# Shaping a nanobody against a BolA-like protein

The target was a BolA-like protein from Mesangiospermae.

Target sequence: MGVTKEQVESSLNSKLNPSHLEVTDISGGCGSSFAVEIVSEQFEGKKLLERHRMVNAALEEEMKEIHALSVKKAVTPEQWKKQQESNQSNPAA

Starting nanobody, numbered sequentially along the chain: QVQLVEYGGGSVQAGGYLRLSCVASGSTSSIILYGWYRQAPGKERELVASIFNHGSTLYADSVKGRFTISRDNAKNTVYLQMNSLKPEDTAVYYCAAAVSLDSDIEYWGQGTQVTVSS

In silico complex, binder last:
Amino acid sequence: MGVTKEQVESSLNSKLNPSHLEVTDISGGCGSSFAVEIVSEQFEGKKLLERHRMVNAALEEEMKEIHALSVKKAVTPEQWKKQQESNQSNPAA
Amino acid sequence: QVQLVEYGGGSVQAGGYLRLSCVASGSTSSIILYGWYRQAPGKERELVASIFNHGSTLYADSVKGRFTISRDNAKNTVYLQMNSLKPEDTAVYYCAAAVSLDSDIEYWGQGTQVTVSS
Repeated sequence: MGVTKEQVESSLNSKLNPSHLEVTDISGGCGSSFAVEIVSEQFEGKKLLERHRMVNAALEEEMKEIHALSVKKAVTPEQWKKQQESNQSNPAA
Repeated sequence: QVQLVEYGGGSVQAGGYLRLSCVASGSTSSIILYGWYRQAPGKERELVASIFNHGSTLYADSVKGRFTISRDNAKNTVYLQMNSLKPEDTAVYYCAAAVSLDSDIEYWGQGTQVTVSS
């Protein structure tokens, strides 16, 4: 029996106060593997490894049940905005 | 006390692949995370990928979708599968480990050269 997407979202929301959060169950709905994209001001001034540590710390309880976690993105709102502008500045038309 | 030894570096043409291995010995049960770092000439050492002992992974943007970090706990070995290599991936690659959530990287390998020619 795995962890729900909502449990993962709840813990990340409460601990990291993200401005954007996307959680995907990549185990086909079994709740054993998740991908996370998270945007938080708390990442400001933090190197990438520390951001990874912060995400794992926020999910300490869930990681007891989860087999895999893919942190696909852990960025600040400023970095997120730059990434959004880069992606949208190259429209197909 | 932990010792890290990297294997698998070498030269390859752009578009190719390599797999790096990092074998850990000593007090390996105390390791809570591994990382692969790289340092290109004239650049600062940078994190490429990290993996926690419970399977949480993270990648630098420059390698996402091309590199995969994985581990074999039975062999105390961490791998970096590098696909679709580019000349920009040319660097010395270092295996790294930490034994505490509160500390920075405590253990480093001696590094292995990866050279990608066009």

All structures and binding effects described here were computed, and none was measured experimentally.

## CDR3 and the CDR2 strand

The first design made the change Ser103→Thr in CDR3, where the serine's backbone hydrogen-bonded to target Arg53. Its predicted hold was about as firm as that of the starting nanobody, which remained the reference, the best design so far. Threonine kept the bond, probably because a main-chain contact asks little of the side chain.

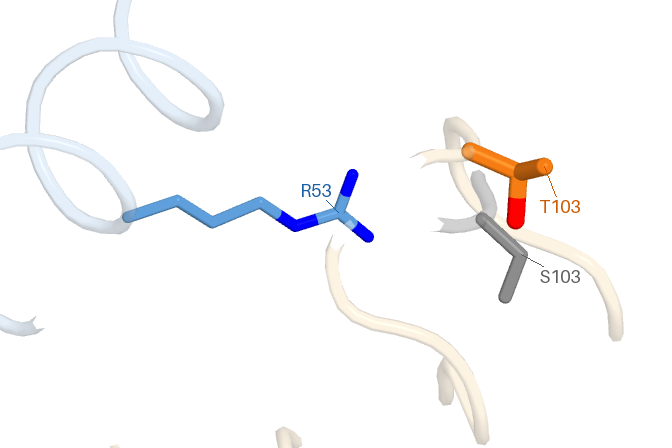
Ser103→Thr beside target Arg53, with the old side chain gray, the new one orange and the target's residues blue. Each close-up shows one of several predicted models, with close polar atoms joined by dashes; the text goes by what most predictions agree on, which may be fewer bonds.

Leu58→Asn replaced a CDR2 leucine nestled against target Leu48, His52 and Val71. The change severely impaired predicted binding. No reliable pose emerged, but a polar amide would plausibly be a poor partner for this largely nonpolar patch.

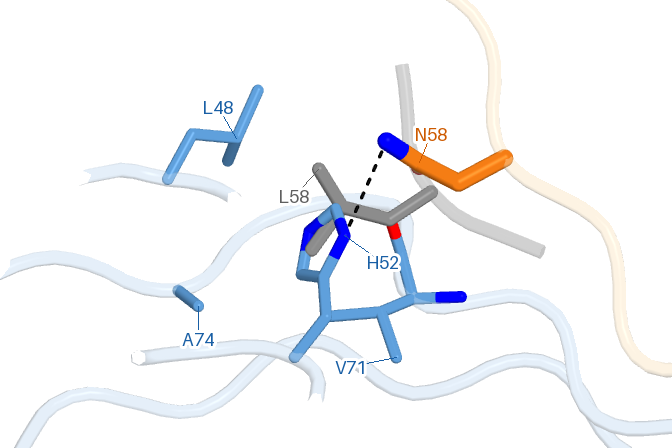
Leu58→Asn with target Leu48, His52, Val71 and Ala74.

Thr57→Tyr altered the neighbouring residue, whose backbone paired with that of target strand residues Leu69 and Val71. With tyrosine in place, modelled binding rose, and this design became the reference. The pairing survived, and the tyrosine also lay against target Leu69 and Ser70, suggesting that side-chain packing reinforced the main-chain bonds.

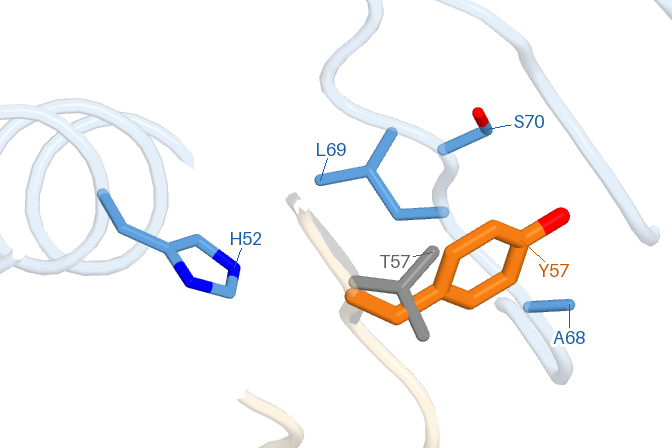
Thr57→Tyr with target His52, Ala68, Leu69 and Ser70.

The next design combined Leu58→Tyr, at the target's Leu48, His52 and Val71 patch, with Ala98→Trp, at a CDR3 alanine that only grazed target Arg53. Against the new reference, its predicted hold was far looser. Neither new residue could be placed with confidence. Crowding seemed possible, though this design alone could not assign the blame.

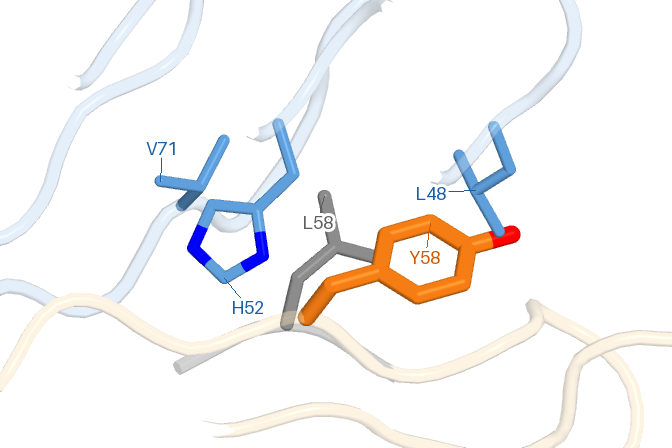
Leu58→Tyr, laid onto the earlier design's pose, with target Leu48, His52 and Val71.

Tyr57→Pro replaced the tyrosine that paired with the target strand and covered its Leu69 and Ser70. The change sharply reduced computed binding. The pose was uncertain, but proline lacks an amide hydrogen and restricts the backbone, so it probably disrupted the strand pairing.

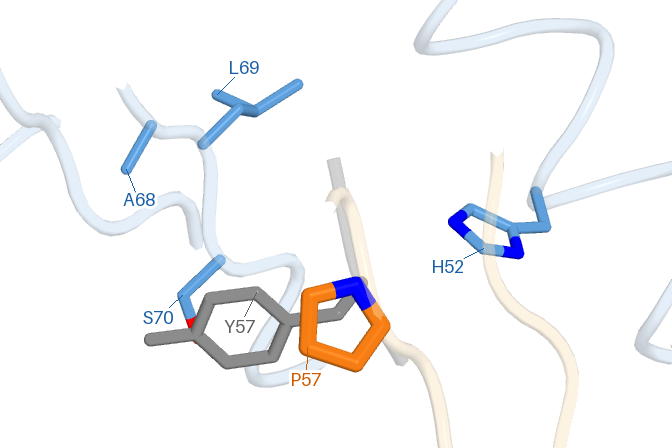
Tyr57→Pro with target His52, Ala68, Leu69 and Ser70.

## Facing the target helix

Phe52→Val came together with Leu101→Ile. The CDR2 phenylalanine had rested on target His52, Arg53 and Asn56, while the CDR3 leucine's backbone bonded to that same arginine. With both changes, predicted binding fell. Valine no longer reached target Arg53, whereas Ile101 kept its bond and gained packing on target Arg53 and Asn56, and nanobody Ser56 gained a backbone bond to target His52. Losing the ring may have outweighed these gains, but the changes were not separated.

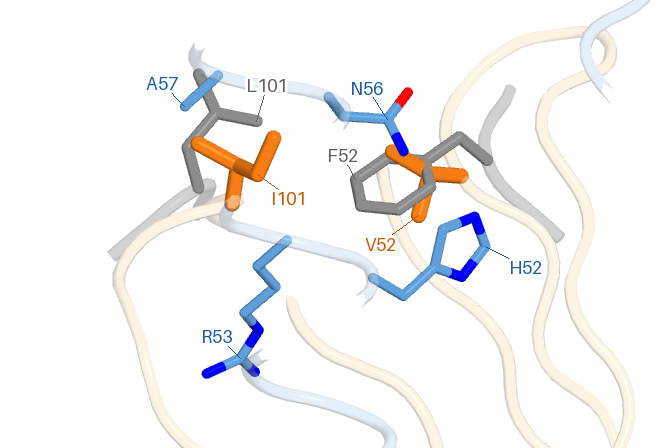
Phe52→Val and Leu101→Ile with target His52, Arg53, Asn56 and Ala57.

Phe52→Trp enlarged the ring lying across target His52, Arg53 and Asn56. The modelled grip was looser than the reference's. Tryptophan retained that packing and even added a hydrogen bond to target His52, so the contacts did not explain the loss.

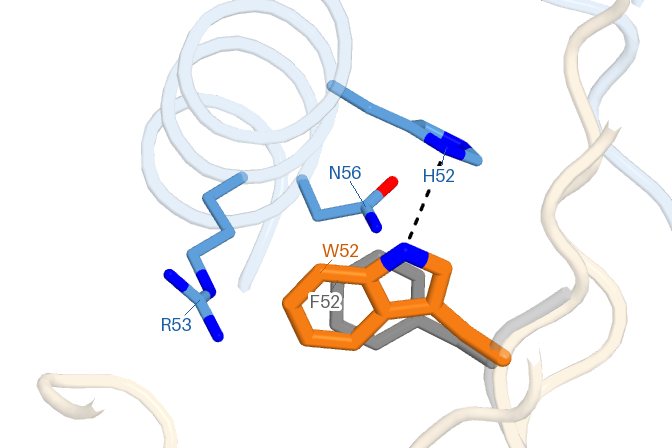
Phe52→Trp with target His52, Arg53 and Asn56.

## Along the target strand

Leu58→Tyr was then made alone, again removing the leucine that met target Leu48, His52 and Val71. It greatly weakened predicted binding. No dependable pose was found, and tyrosine evidently did not need Ala98→Trp to do harm. Considered alongside asparagine, it suggested a site sensitive to shape as well as polarity.

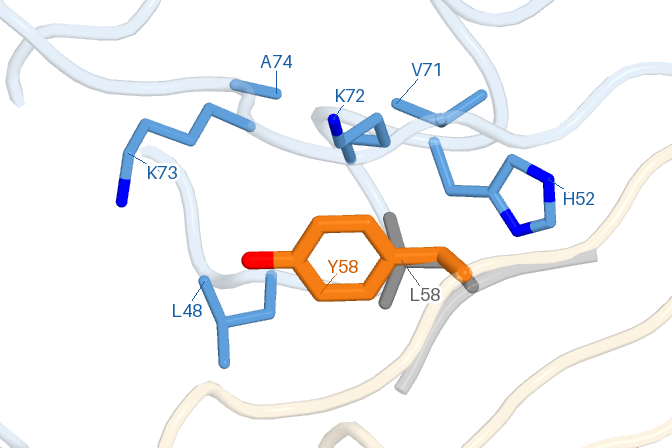
Leu58→Tyr with target Leu48, His52 and Val71 through Ala74.

Tyr57→Asn put a small amide where the ring had covered target Leu69 and Ser70. With asparagine there, computed binding dropped. The backbone pairing held, and asparagine both touched and hydrogen-bonded to target Ser70, but packing on target Leu69 disappeared. The polar bond apparently could not repay that nonpolar contact.

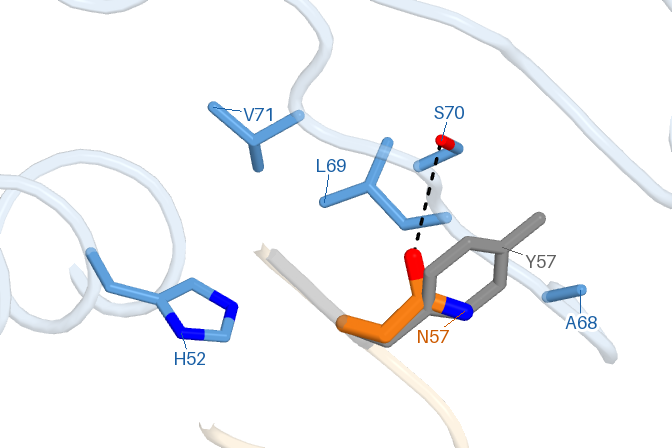
Tyr57→Asn with target His52 and Ala68 through Val71.

## The CDR2 turn

Gly55→Tyr added a large side chain to a residue that made a main-chain hydrogen bond with target Leu69. The predicted hold was much looser than the reference's. Tyr55 lost that bond and merely brushed target His67, Ala68 and Leu69, while nanobody Tyr57 lost its packing on Leu69. The turn may need glycine's small size or conformational freedom to seat its neighbours.

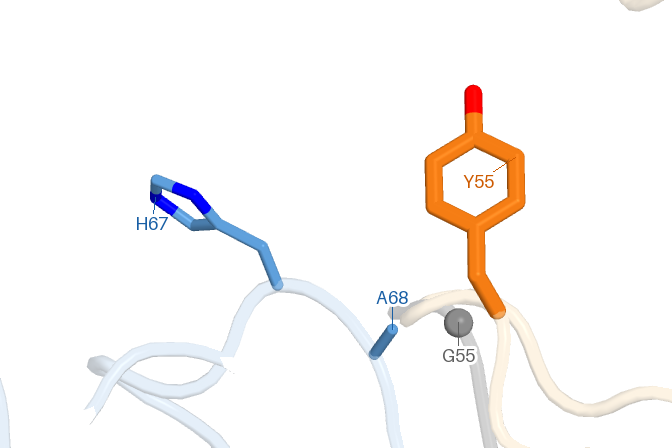
Gly55→Tyr with target His67 and Ala68.

Gly55→Phe and Tyr57→Arg together replaced the glycine bonded to target Leu69 and the tyrosine lying over target Leu69 and Ser70. The pair badly impaired modelled binding. Both positions kept their backbone bonds, and Phe55 reached target Met63 and His67, but Arg57 lacked the tyrosine's packing. That loss, strain in the turn, or both could have been responsible.

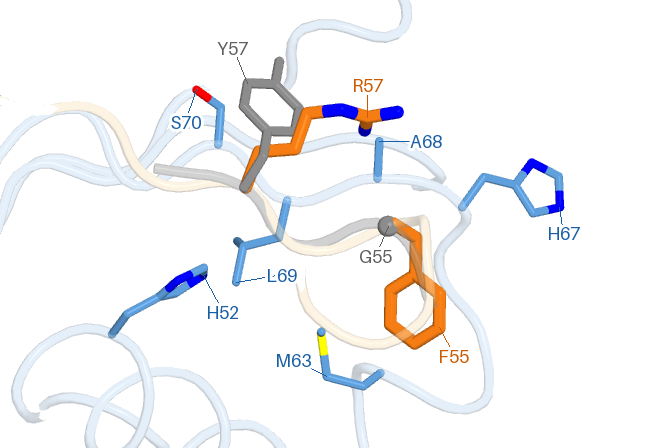
Gly55→Phe and Tyr57→Arg with target His52, Met63 and His67 through Ser70.

Ser56→Thr added a methyl group to a serine that hydrogen-bonded to target His52 and Asn56 and touched target Leu69. With threonine in place, predicted binding fell steeply. Those contacts all persisted, joined by packing on target Asn56 and Met63, so they offered no explanation. A branched side chain may have been awkward to accommodate between the target's helix and strand.

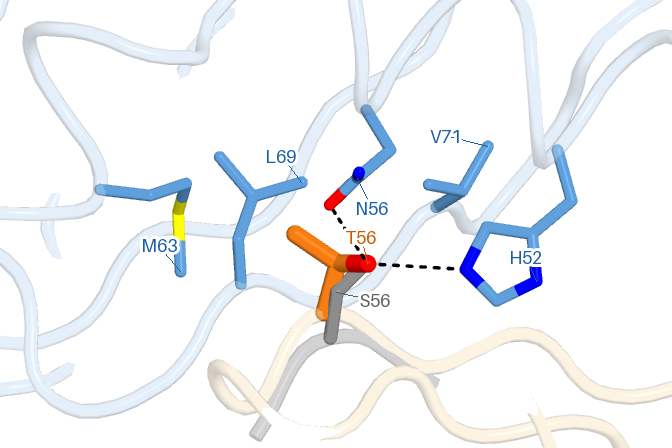
Ser56→Thr with target His52, Asn56, Met63, Leu69 and Val71.

## Around target His52 and Arg53

Asp102→Asn neutralised a CDR3 residue in marginal contact with target Arg53. The computed hold was essentially unchanged, and the reference stayed as it was. Asparagine made no lasting contact with the target, suggesting that the aspartate's charge had contributed little despite the nearby arginine.

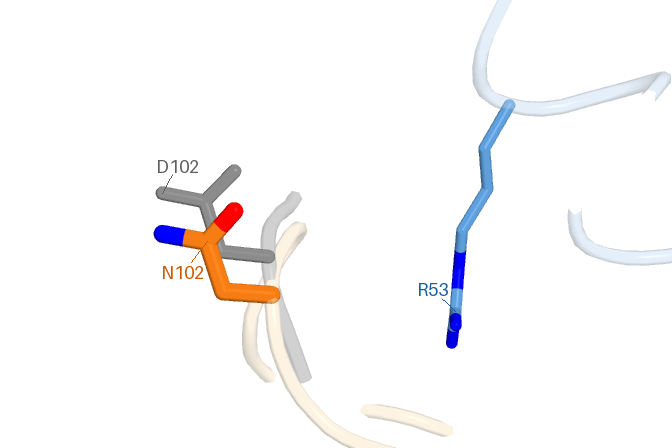
Asp102→Asn with target Arg53.

Leu58→Ser shortened the side chain seated against target Leu48, His52 and Val71. The change cut predicted binding heavily. Serine still touched target His52 and bonded to the backbone of target Val71, but no longer packed against either aliphatic residue. Asparagine, tyrosine and serine together pointed to a need for a medium-sized hydrophobic side chain here.

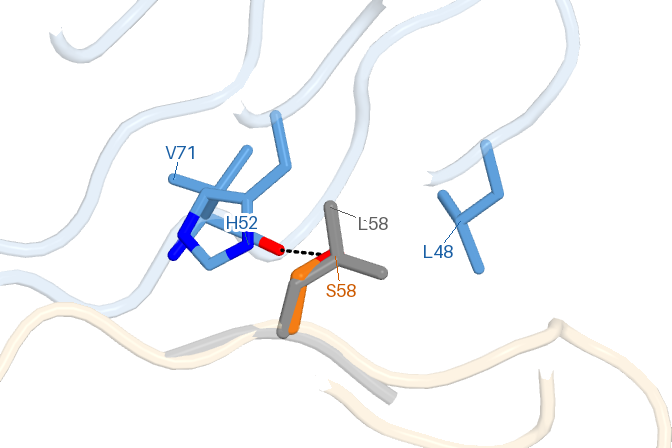
Leu58→Ser with target Leu48, His52 and Val71.

Phe52→Leu exchanged the ring spanning target His52, Arg53 and Asn56 for an aliphatic group. With leucine there, modelled binding declined. Like valine, it met the histidine and asparagine but missed the arginine. Since tryptophan had also fared worse, phenylalanine seemed to offer enough reach without excess bulk.

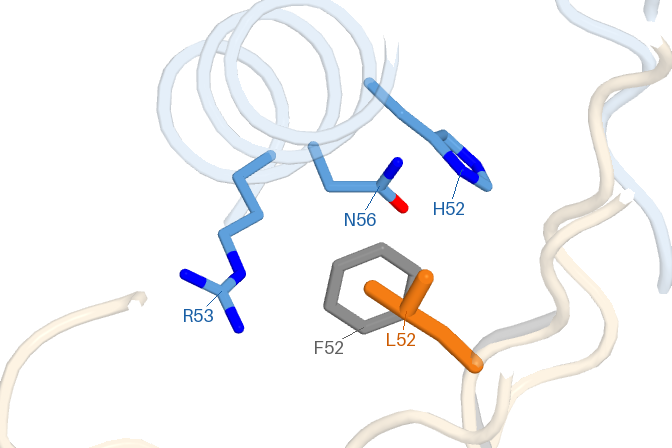
Phe52→Leu with target His52, Arg53 and Asn56.

## CDR1 and CDR2

Leu33→Ile in CDR1 was paired with His54→Asn in CDR2. The leucine had leaned on target Leu49, while the histidine hydrogen-bonded to target Asn56 and touched target Met63. The predicted hold was firmer, and this design became the reference, carrying both changes alongside Tyr57. Ile33 now packed against target Arg53 instead, and Asn54 kept the methionine contact without the hydrogen bond. The contacts gave no clear reason for the gain, and neither change could be credited alone.

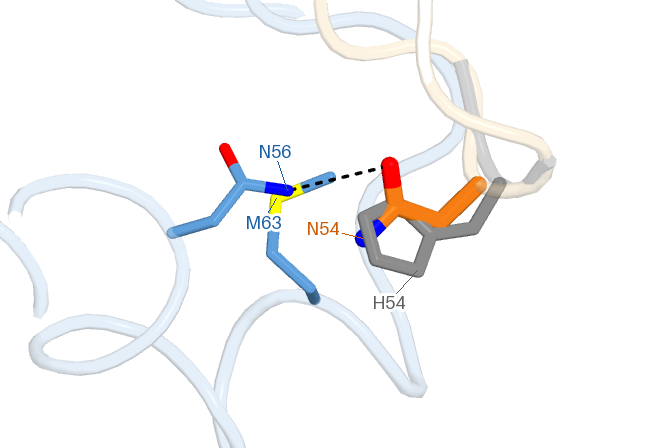
His54→Asn with target Asn56 and Met63.

Tyr57→Thr restored the original residue where the ring covered target Leu69 and Ser70, while Asp104→Ser altered a CDR3 residue that scarcely reached target Arg53. Introduced into the new reference, they strongly impaired computed binding. Thr57 kept the strand pairing and added a bond to the target Leu69 backbone, but the ring's packing vanished, as did the bond from nanobody Gly55 to Leu69. Ser104 had no stable contact. The earlier gain from tyrosine made its removal the likelier cause, though the serine could have contributed.

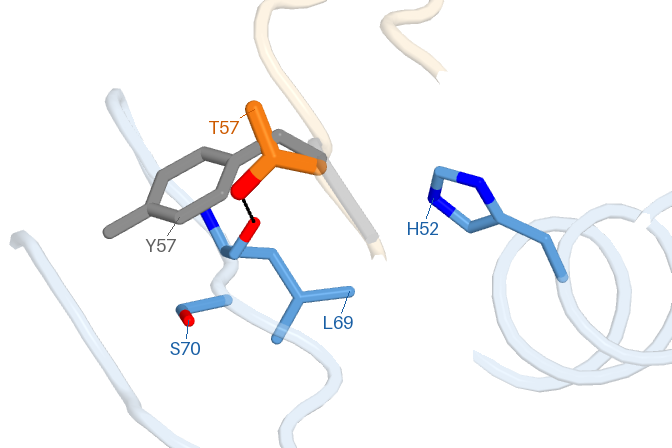
Tyr57→Thr with target His52, Leu69 and Ser70.

Tyr57→His put a smaller, more polar ring in place of the one resting on target Leu69 and Ser70. With histidine there, predicted binding fell a long way. It preserved the pairing and the Ser70 contact and bonded to the target Leu69 backbone, but did not pack on that leucine. Nanobody Gly55 and Asp61 also lost their bonds to target Leu69 and Gln83, respectively. Tyrosine's packing may therefore have helped position the whole segment.

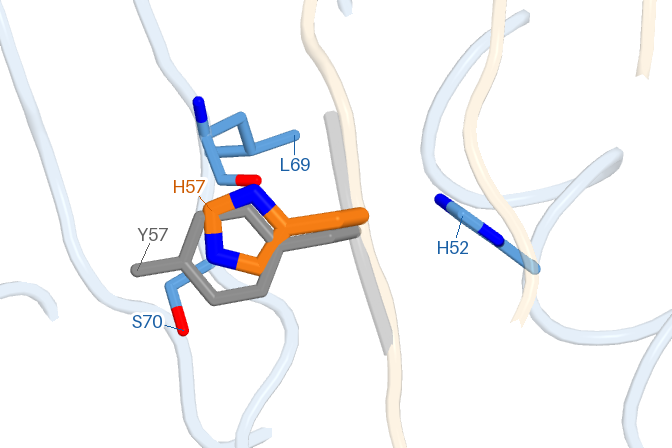
Tyr57→His with target His52, Leu69 and Ser70.

## The interface as a whole

The best design carried Leu33→Ile, His54→Asn and Thr57→Tyr. It was predicted to bind far better than the starting nanobody, with a confidently modelled interface.

Final sequence: QVQLVEYGGGSVQAGGYLRLSCVASGSTSSIIIYGWYRQAPGKERELVASIFNNGSYLYADSVKGRFTISRDNAKNTVYLQMNSLKPEDTAVYYCAAAVSLDSDIEYWGQGTQVTVSS

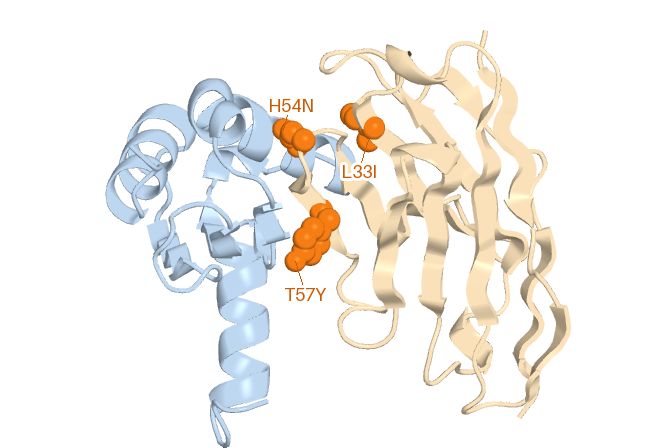
The whole final complex, with the target pale blue, the nanobody pale orange and the side chains that differ from the start as orange spheres.

The predictions favored a binder whose CDR2 paired with the target strand at Leu69 and Val71 while covering the adjacent helix. On the nanobody, that meant glycine at 55, a small unbranched serine at 56, tyrosine at 57 to cover target Leu69, and leucine at 58 for the nonpolar patch. Phenylalanine at 52 suited the helix better than the smaller or larger residues tried, and Ile33 and Asn54 were favored as a pair.

Around this core, nanobody Leu47 and Ile105 packed against target Leu49, and nanobody Ser50, Asp61 and Lys64 supplied hydrogen bonds, though none of these was varied. CDR3 bonded to target Arg53 through its backbone and tolerated conservative changes at 102 and 103.

The predictions argued against proline in the paired strand, aromatic bulk at 55, branching at 56, and polar or oversized residues at 58. They also repeatedly disfavored giving up well-fitted nonpolar packing in exchange for an extra hydrogen bond.